Substitutions in an antibody Fv against FlbT

The target was the probable flagellum biosynthesis repressor protein FlbT from Rhodopseudomonas palustris.

Target sequence (residues named without a prefix): MPLRVELKPFERIVIGQSVITNSDTRTTFLIDGDAPILREKDILTAETANTPVKRIYLCVQMMYLQNDIPAYQDLYLGFIKELIEAVPSFRETIEATSNHILSGNLYKALRELRPLIKREEELLSR

Starting Fv (heavy chain H: and light chain L:, each numbered sequentially): VH: QVQLVQSGAEVKKPGASVKVSCKASGYDFNKALYHWVRQAPGQGLEWMGYIAPKSREIKYNEKFKGKATMTSDTSASTAYMELSSLRSDDTAVYYCARSDSLITLYFKYWGQGTTVTVSS VL: DIVMTQSPSTLSASVGDRVTITCKASQSISRDLAWYQQKPGKAPKLLISDATTLQSGVPSRFSGSGSGTEFTLTISSLQPDDFATYFCQQNSFGTTTFGQGTKLEIK

Here is the predicted structure of the unmutated complex.
């Protein structure tokens, strides 16, 4: 099924190995294929992944963008073990994320982690 | 219903190789880990490793690296384990087993076992 | 590597007895432990997951307890069908190890 994408003016999106920057008007298009797709707002970097859950997100992001789960799976497993030991209430979401990774559904794994980032921020804000 | 059916018993000479199959049915083959467990005669259970067919992750117990090679065929819903350079101490029953989680590796579903006998 | 040590290696008991089998982990595994029963010529059967969770179809005389490094499997009133070998299994993230087994024999 083709994916329908709508970009705001000047919004950036990663498709495969390319970054596309929209022009000064809203654009809608269809993408058919298996290339990884992430909007700029959904991308973390080494600098912005500054919490445990964000590091897990970056790890899954690299699996997705590089289509290479084995390269990052040991790192992922180490990070989630530390997180679950520190915050046991996050276990259910991490299990769901991990099931998506096992099934190769890496975009869904990233989507599962987004609300967890917000829950983590609430805990850190005291 | 979930079922794992393994290939039949094998008798091999030292130096040969053997490939054991584990055909899965009753669930989505791509949503599980397939493990191999060895049991030498009169001995306990030894975990050899797993393959995750969809993610392409393969993890070996260090003891079996170079001895065992794990593969899978999604179109046949089948996991495979090949033993190379067989020795008499490779004589054992080899089980396949399934787990549904990367976090908890416990095995509700097992194959019936495949006896591999290595003798001259 | 996490080493799982079971005791005793062999246990002799009579029908109706209460028996316990102990499994020790070389480091904490929280509750990531399972118990299996194996009869000769058969694949292992999962009895208990997550240290204490009884699997469907397993008789209620079986129970598991423990966390961290020490775990027990208890059979409250031994039945003839329970004479078998029992294994514990740690299932920490990404790897797993079995104990060496406990053979439960009729006295």
């Amino acid at each position: 099924m083709p994916l329908r994408v709508e970009l705001k003016p000047f919004e950036r999106i990663v498709i495969g190995q390319s970054v596309i920057t929209n022009s000064d008007t809203r654009t809608t298009f269809l993408i058919d294929g298996d290339a990884p797709i992430l909007r700029e707002k959904d991308i973390l970097t080494a600098e912005t992944a500054n919490t445990p859950v964000k590091r897990i997100y970056l790890c899954v992001q690299m699996m997705y963008l590089q289509n290479d789960i084995p390269a990052y799976q040991d790192l992922y497993l180490g990070f989630i073990k530390e997180l679950i030991e520190a915050v046991p209430s996050f276990r259910e979401t991490i299990e769901a994320t991990s099931n998506h990774i096992l099934s190769g559904n890496l975009y869904k794994a990233l989507r599962e982690l987004r609300p967890l980032i917000k829950r983590e921020e609430e805990l850190l804000s005291r | 219903q979930v079922q794992l059916v393994q290939s039949g018993a094998e008798v091999k000479k030292p130096g040969a190789s053997v490939k054991v199959s584990c055909k899965a049915s009753g669930y989505d083959f791509n949503k599980a880990l397939y493990h191999w467990v060895r049991q030498a005669p009169g001995q306990g259970l030894e975990w050899m490793g797993y393959i995750a067919p969809k993610s392409r992750e393969i993890k070996y117990n260090e003891k079996f690296k170079g001895k065992a090679t794990m593969t899978s065929d999604t179109s046949a819903s089948t996991a495979y384990m090949e033993l190379s350079s067989l020795r008499s101490d490779d004589t054992a029953v080899y089980y396949c087993a399934r787990s549904d989680s990367l976090i908890t590796l416990y095995f509700k579903y097992w194959g019936q076992g495949t006896t591999v006998t290595v003798s001259s | 590597d996490i080493v799982m040590t079971q005791s005793p290696s062999t246990l002799s008991a009579s029908v109706g007895d209460r028996v316990t089998i102990t499994c020790k982990a070389s480091q904490s595994i929280s509750r990531d432990l399972a118990w299996y029963q194996q009869k000769p010529g058969k694949a292992p059967k999962l009895l208990i997951s997550d240290a204490t969770t009884l699997q469907s179809g397993v008789p209620s005389r079986f129970s598991g307890s423990g966390s961290g490094t020490e775990f027990t499997l208890t059979i409250s009133s031994l039945q003839p069908d329970d004479f078998a070998t029992y294994f514990c299994q740690q299932n920490s993230f990404g790897t797993t190890t079995f104990g060496q087994g406990t053979k439960l024999e009729i006295k």

Every structure and effect described here was predicted by computer, with nothing measured in a lab.

The first variant, H:S55F in CDR-H2, had lower predicted affinity than the starting design, which remained the reference. The serine had rested against the target's I69, while the phenylalanine also reached P70, I101 and L102. However, the salt bridge from H:K59 to D74 disappeared, so fitting the ring may have displaced the rest of the loop.

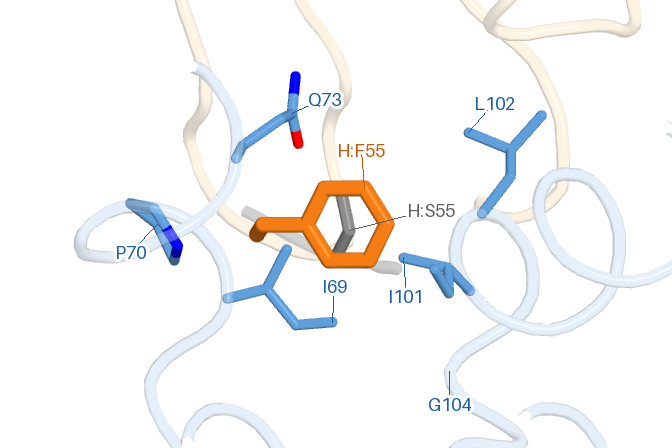
H:S55F near I69, P70, I101 and L102, with the old side chain in gray, the new one in orange and target residues in blue. Each close-up shows one of several predicted models, with close polar atoms joined by dashes; the description keeps to bonds found in a majority of the models.

With H:K31L/H:K59R, predicted affinity fell. Position 31 in CDR-H1 only grazed L102 and S103 as either residue, leaving the leucine little to bury. In CDR-H2, arginine kept the salt bridge to D74. Nearby, Q73 gained a hydrogen bond to the H:I58 backbone and lost one to H:Y50. These mixed changes did not single out either substitution.

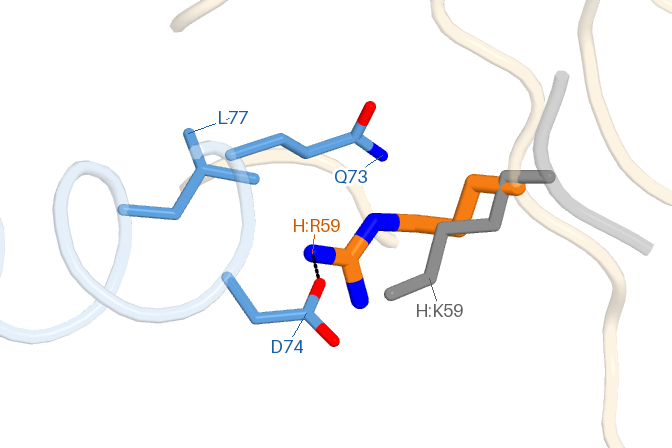
H:K59R beside target residues Q73, D74 and L77.

The predicted effect of H:K54S/L:F93Y was positive. In CDR-H2, the lysine had lain against S103 and G104, whereas the shorter serine stayed on S103 and hydrogen bonded to its backbone. In CDR-L3, tyrosine preserved the packing on I80 and K81 but gave up I84. The new hydrogen bond was a plausible source of the gain, though neither substitution was tested alone. Both entered the reference.

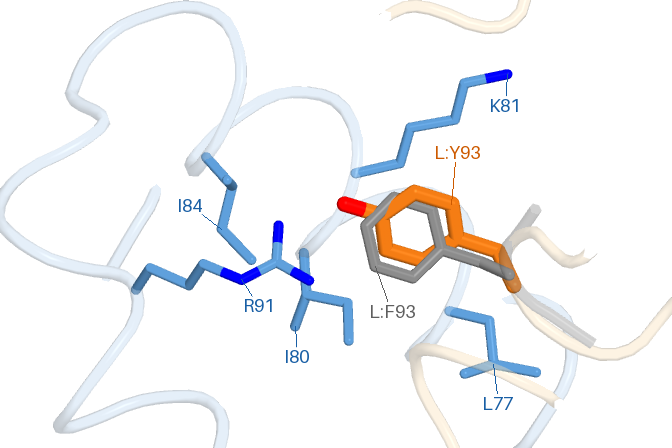
L:F93Y beside target residues I80, K81 and I84.

H:D100E/L:Y93F was expected to hurt binding. The phenylalanine recovered I84, and the longer acid in CDR-H3 remained at the fringe of N99 and L102. CDR-H2 added hydrogen bonds to N67 and Q73, while H:L102 lost its contact with Q73. The contacts offered no clear explanation for the decline, and the reference was unchanged.

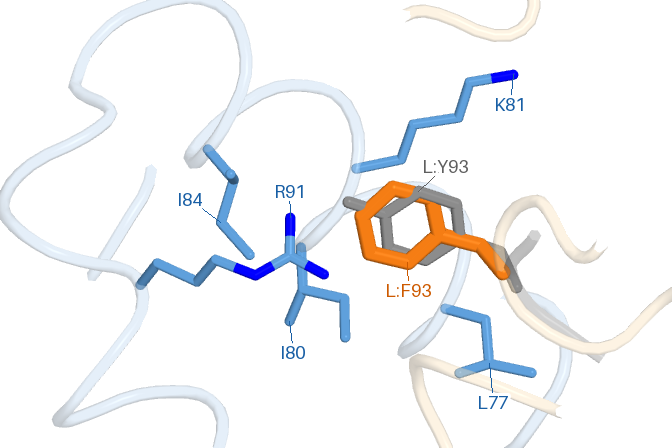
L:Y93F with target residues I80, K81 and I84.

For H:D100Y/H:S101R, predicted affinity fell sharply. Both original CDR-H3 residues had only brushed N99 and L102, yet with their replacements the antibody could not be placed on the target with confidence. Two bulky side chains and a shift toward positive charge may have disturbed the loop, but the pose was too uncertain to show how.

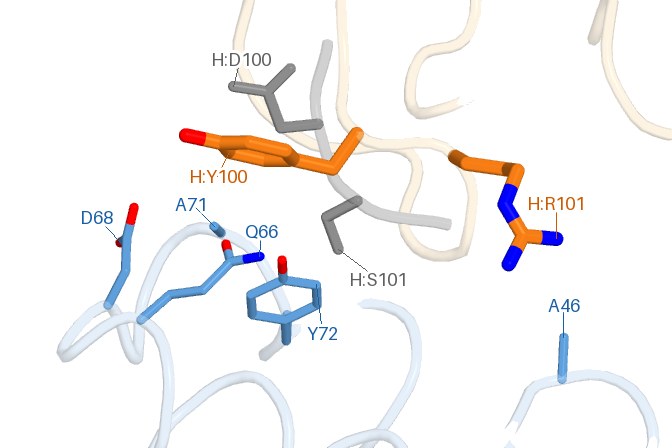
H:D100Y/H:S101R, with the previous binder overlaid on the new pose, near target residues A46, Q66, D68, A71 and Y72.

H:E57Q/H:I103M left predicted affinity about level. In CDR-H2, glutamine removed a negative charge close to D74, hydrogen bonded to Q73 and reached I69. In CDR-H3, methionine retained the isoleucine's contacts with I80, I94, E95 and S98 and added R91. Although H:L102 lost Q73, the changes looked mostly favorable, so they did not explain the flat result. Neither was kept.

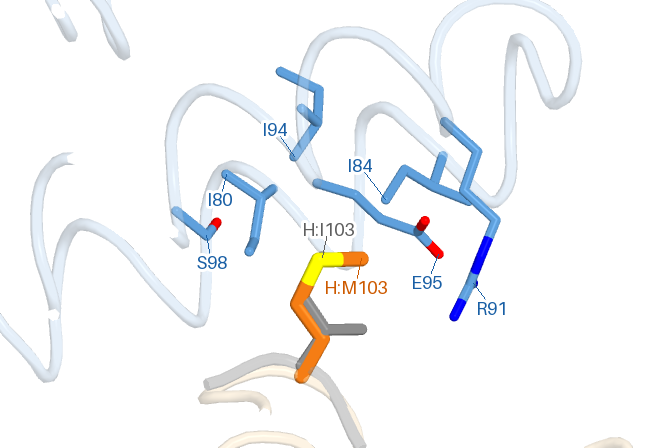
H:I103M among target residues I80, R91, I94, E95 and S98.

At the same positions, H:E57S/H:I103Y had a roughly neutral predicted effect. Serine also removed the charge near D74 and hydrogen bonded to Q73. Tyrosine held on to I80 but traded I94, E95 and S98 for I84 and R91, forming a hydrogen bond with the arginine. H:R56 lost its bond to the N67 backbone. Gains and losses may have cancelled, and the reference stood.

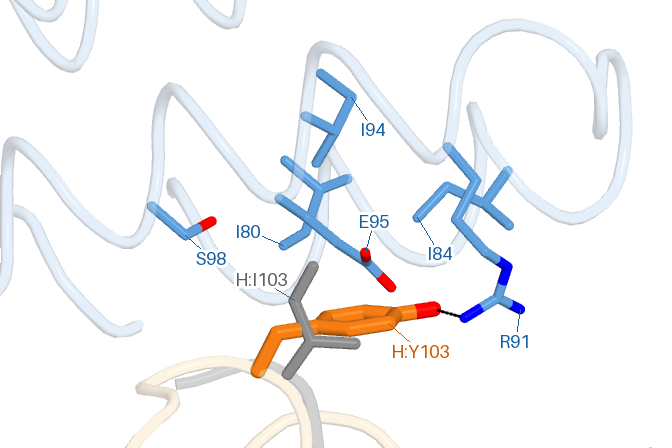
H:I103Y among target residues I80, I84, R91 and I94.

Predicted affinity rose with H:E57M/L:Y93F. The glutamate had touched Q73 while sitting near the like charge of D74, whereas the neutral, flexible methionine spread across I69, Q73 and L102. Phenylalanine again regained I84. Because that reversion had also appeared in a losing variant, a better match between methionine and this partly hydrophobic surface seemed the likelier cause, although it was not isolated. The pair was carried forward.

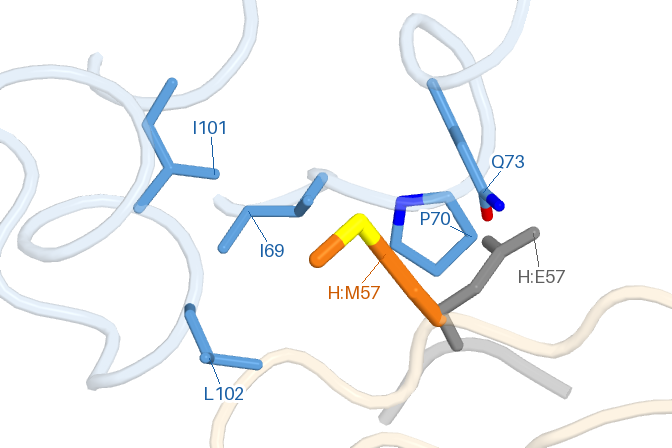
H:E57M beside target residues I69, Q73 and L102.

The CDR-H3 variant H:S101Q/H:I103W had a negative predicted effect. Glutamine, like the serine before it, made only glancing contact. Tryptophan covered I84, R91 and S98 in addition to the isoleucine's I80, I94 and E95. The rigid ring may have been too large for the space between these helical residues, or the loop may have needed a small residue at 101.

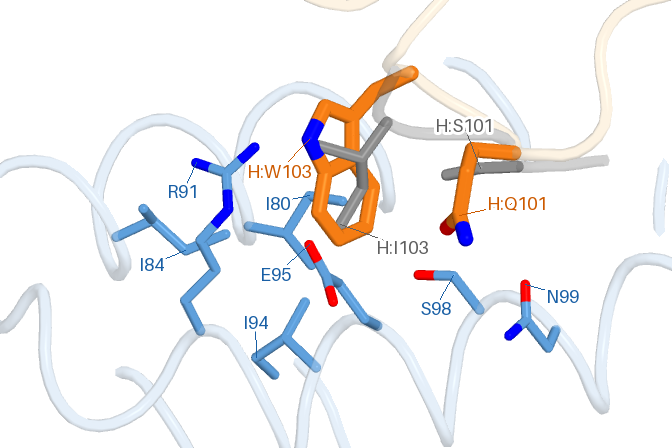
H:S101Q/H:I103W near target residues I80, I84, R91, E95 and N99.

H:A52G/H:S54K, both in CDR-H2, gave higher predicted affinity and became the reference. Glycine gave up the alanine's faint contact with L102, and the restored lysine lay against S103 without the serine's hydrogen bond. Elsewhere, H:L102 picked up Y76 and H:M57 lost L102. These contacts did not account for the gain. Glycine might have let the loop settle more comfortably, and the hydrogen bond at 54 appeared dispensable.

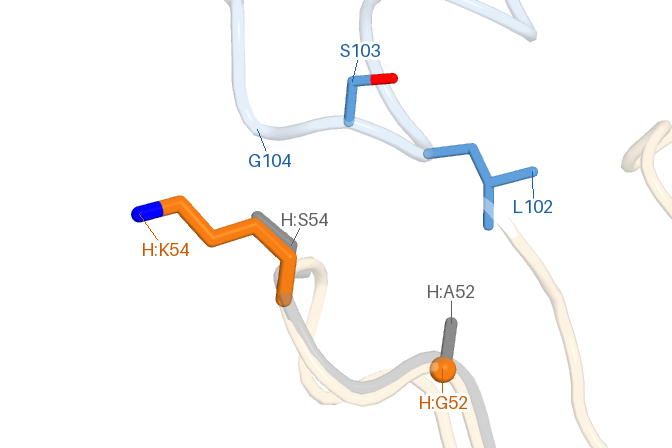
H:A52G/H:S54K beside target residues L102, S103 and G104.

The single substitution L:D32Y in CDR-L1 was expected to help binding. It exchanged a salt bridge to R91 for a ring that only skimmed I84 and R91. Across the interface, H:R56 gained a hydrogen bond to N67, the H:I58 backbone gained one to Q73, and H:L102 moved from Y76 and L77 to the target's L102. The benefit may therefore have come indirectly, from a change in how the whole Fv sat. The tyrosine joined the reference.

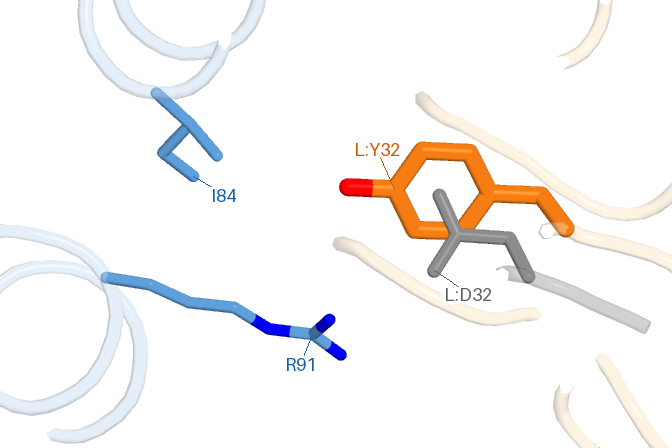
L:D32Y beside target residues I84 and R91.

Predicted affinity was far lower for H:L33S/H:S101I. The CDR-H1 leucine had packed against the target's L102, which serine scarcely reached. In CDR-H3, the serine at 101 had been hydrogen bonding to E95, something an isoleucine side chain cannot do. Hydrogen bonds from H:Y50 to Q73 and H:R56 to N67 also went, as did the contact between H:L102 and L102, although new bonds formed to N99 and R91. Uncovering the hydrophobic L102 and losing the bond to E95 could both have contributed.

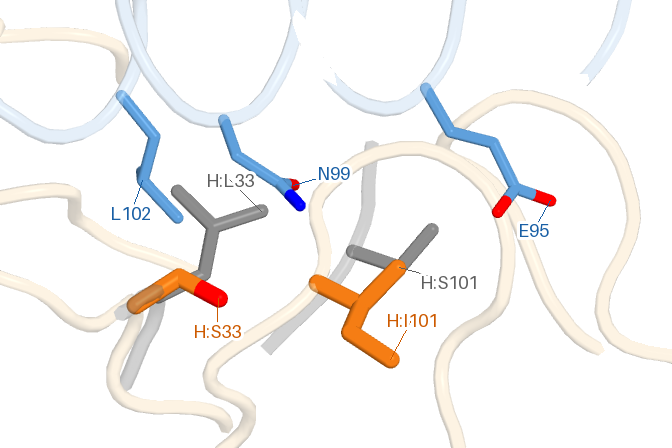
H:L33S/H:S101I near target residues E95, N99 and L102.

H:K54N/H:I103S lowered predicted affinity. Asparagine hydrogen bonded to the S103 backbone, as serine had earlier. At 103, however, the isoleucine's packing on I84, I94 and E95 dwindled to marginal contacts, and H:S101 lost its bond to E95. A small polar residue probably left this hydrophobic patch underfilled, a cost that a new salt bridge from L:D50 to R91 apparently did not offset.

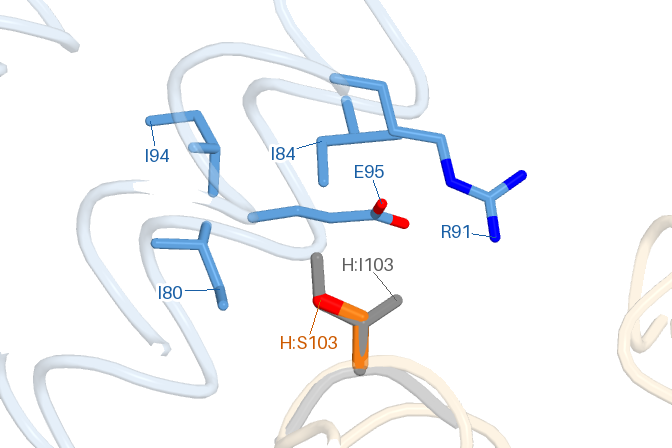
H:I103S among target residues I80, I84, I94 and E95.

For H:R56H/L:G94I, the predicted effect was negative. Histidine in CDR-H2 stayed against P70 but lost both of the longer arginine's hydrogen bonds to N67. In CDR-L3, isoleucine packed against L77 and I80, where glycine had hardly met L77. The H:Y50 bond to Q73 and the H:K59 salt bridge to D74 also broke, suggesting that the added packing was worth less than the lost polar network.

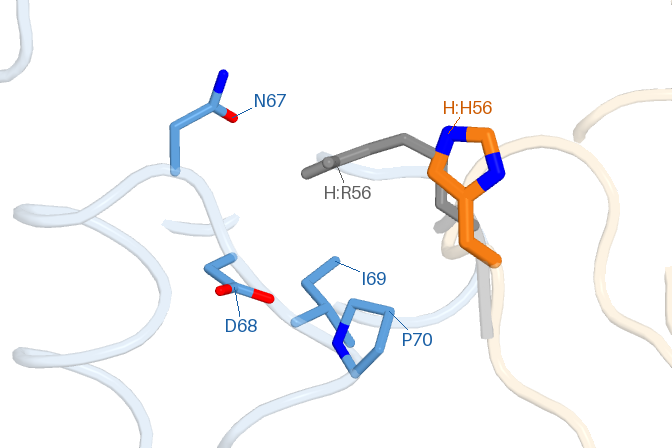
H:R56H beside target residues N67, D68, I69 and P70.

The best design overall was H:A52G/H:E57M/L:D32Y, with H:K54 and L:F93 back at their starting identities. Its predicted affinity was far higher than that of the starting design, and its interface was modelled with confidence.

Final Fv: VH: QVQLVQSGAEVKKPGASVKVSCKASGYDFNKALYHWVRQAPGQGLEWMGYIGPKSRMIKYNEKFKGKATMTSDTSASTAYMELSSLRSDDTAVYYCARSDSLITLYFKYWGQGTTVTVSS VL: DIVMTQSPSTLSASVGDRVTITCKASQSISRYLAWYQQKPGKAPKLLISDATTLQSGVPSRFSGSGSGTEFTLTISSLQPDDFATYFCQQNSFGTTTFGQGTKLEIK

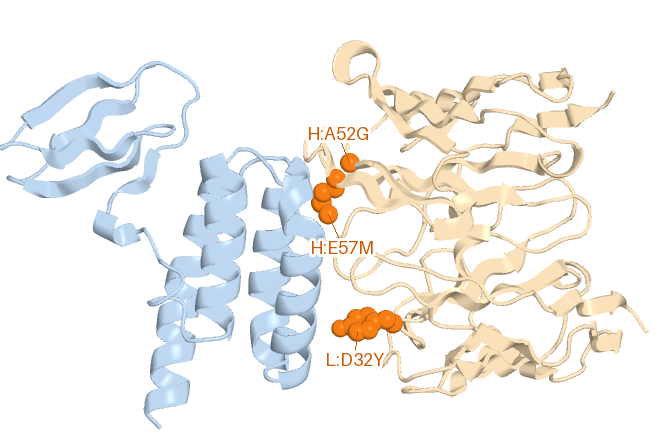
The final complex, with the target in pale blue, the binder in pale orange and side chains that differ from the start as orange spheres.

Against this face of FlbT, the predictions favored hydrophobic side chains on two patches. H:L33 and H:L102 covered the target's L102, while H:I103 and L:F93 covered the helical surface around I80, I84 and I94. Isoleucine suited H:103, where methionine and tyrosine were tolerated in paired variants, and serine and tryptophan appeared only in losing ones. Beside these patches, the favored design had a polar network in CDR-H2: H:R56 to N67, H:Y50 and the H:I58 backbone to Q73, and positive H:K59 to D74. It also had glycine at H:52, an uncharged methionine at H:57 and tyrosine at L:32, the only one of these three shown to help on its own.

The predictions argued against a bulky ring at H:55 and, less directly because the substitutions came in pairs, against shrinking H:L33, shortening H:R56 or enlarging H:D100 and H:S101. Extra packing was no guarantee of higher predicted affinity, especially when existing hydrogen bonds and the salt bridge to D74 were lost along the way.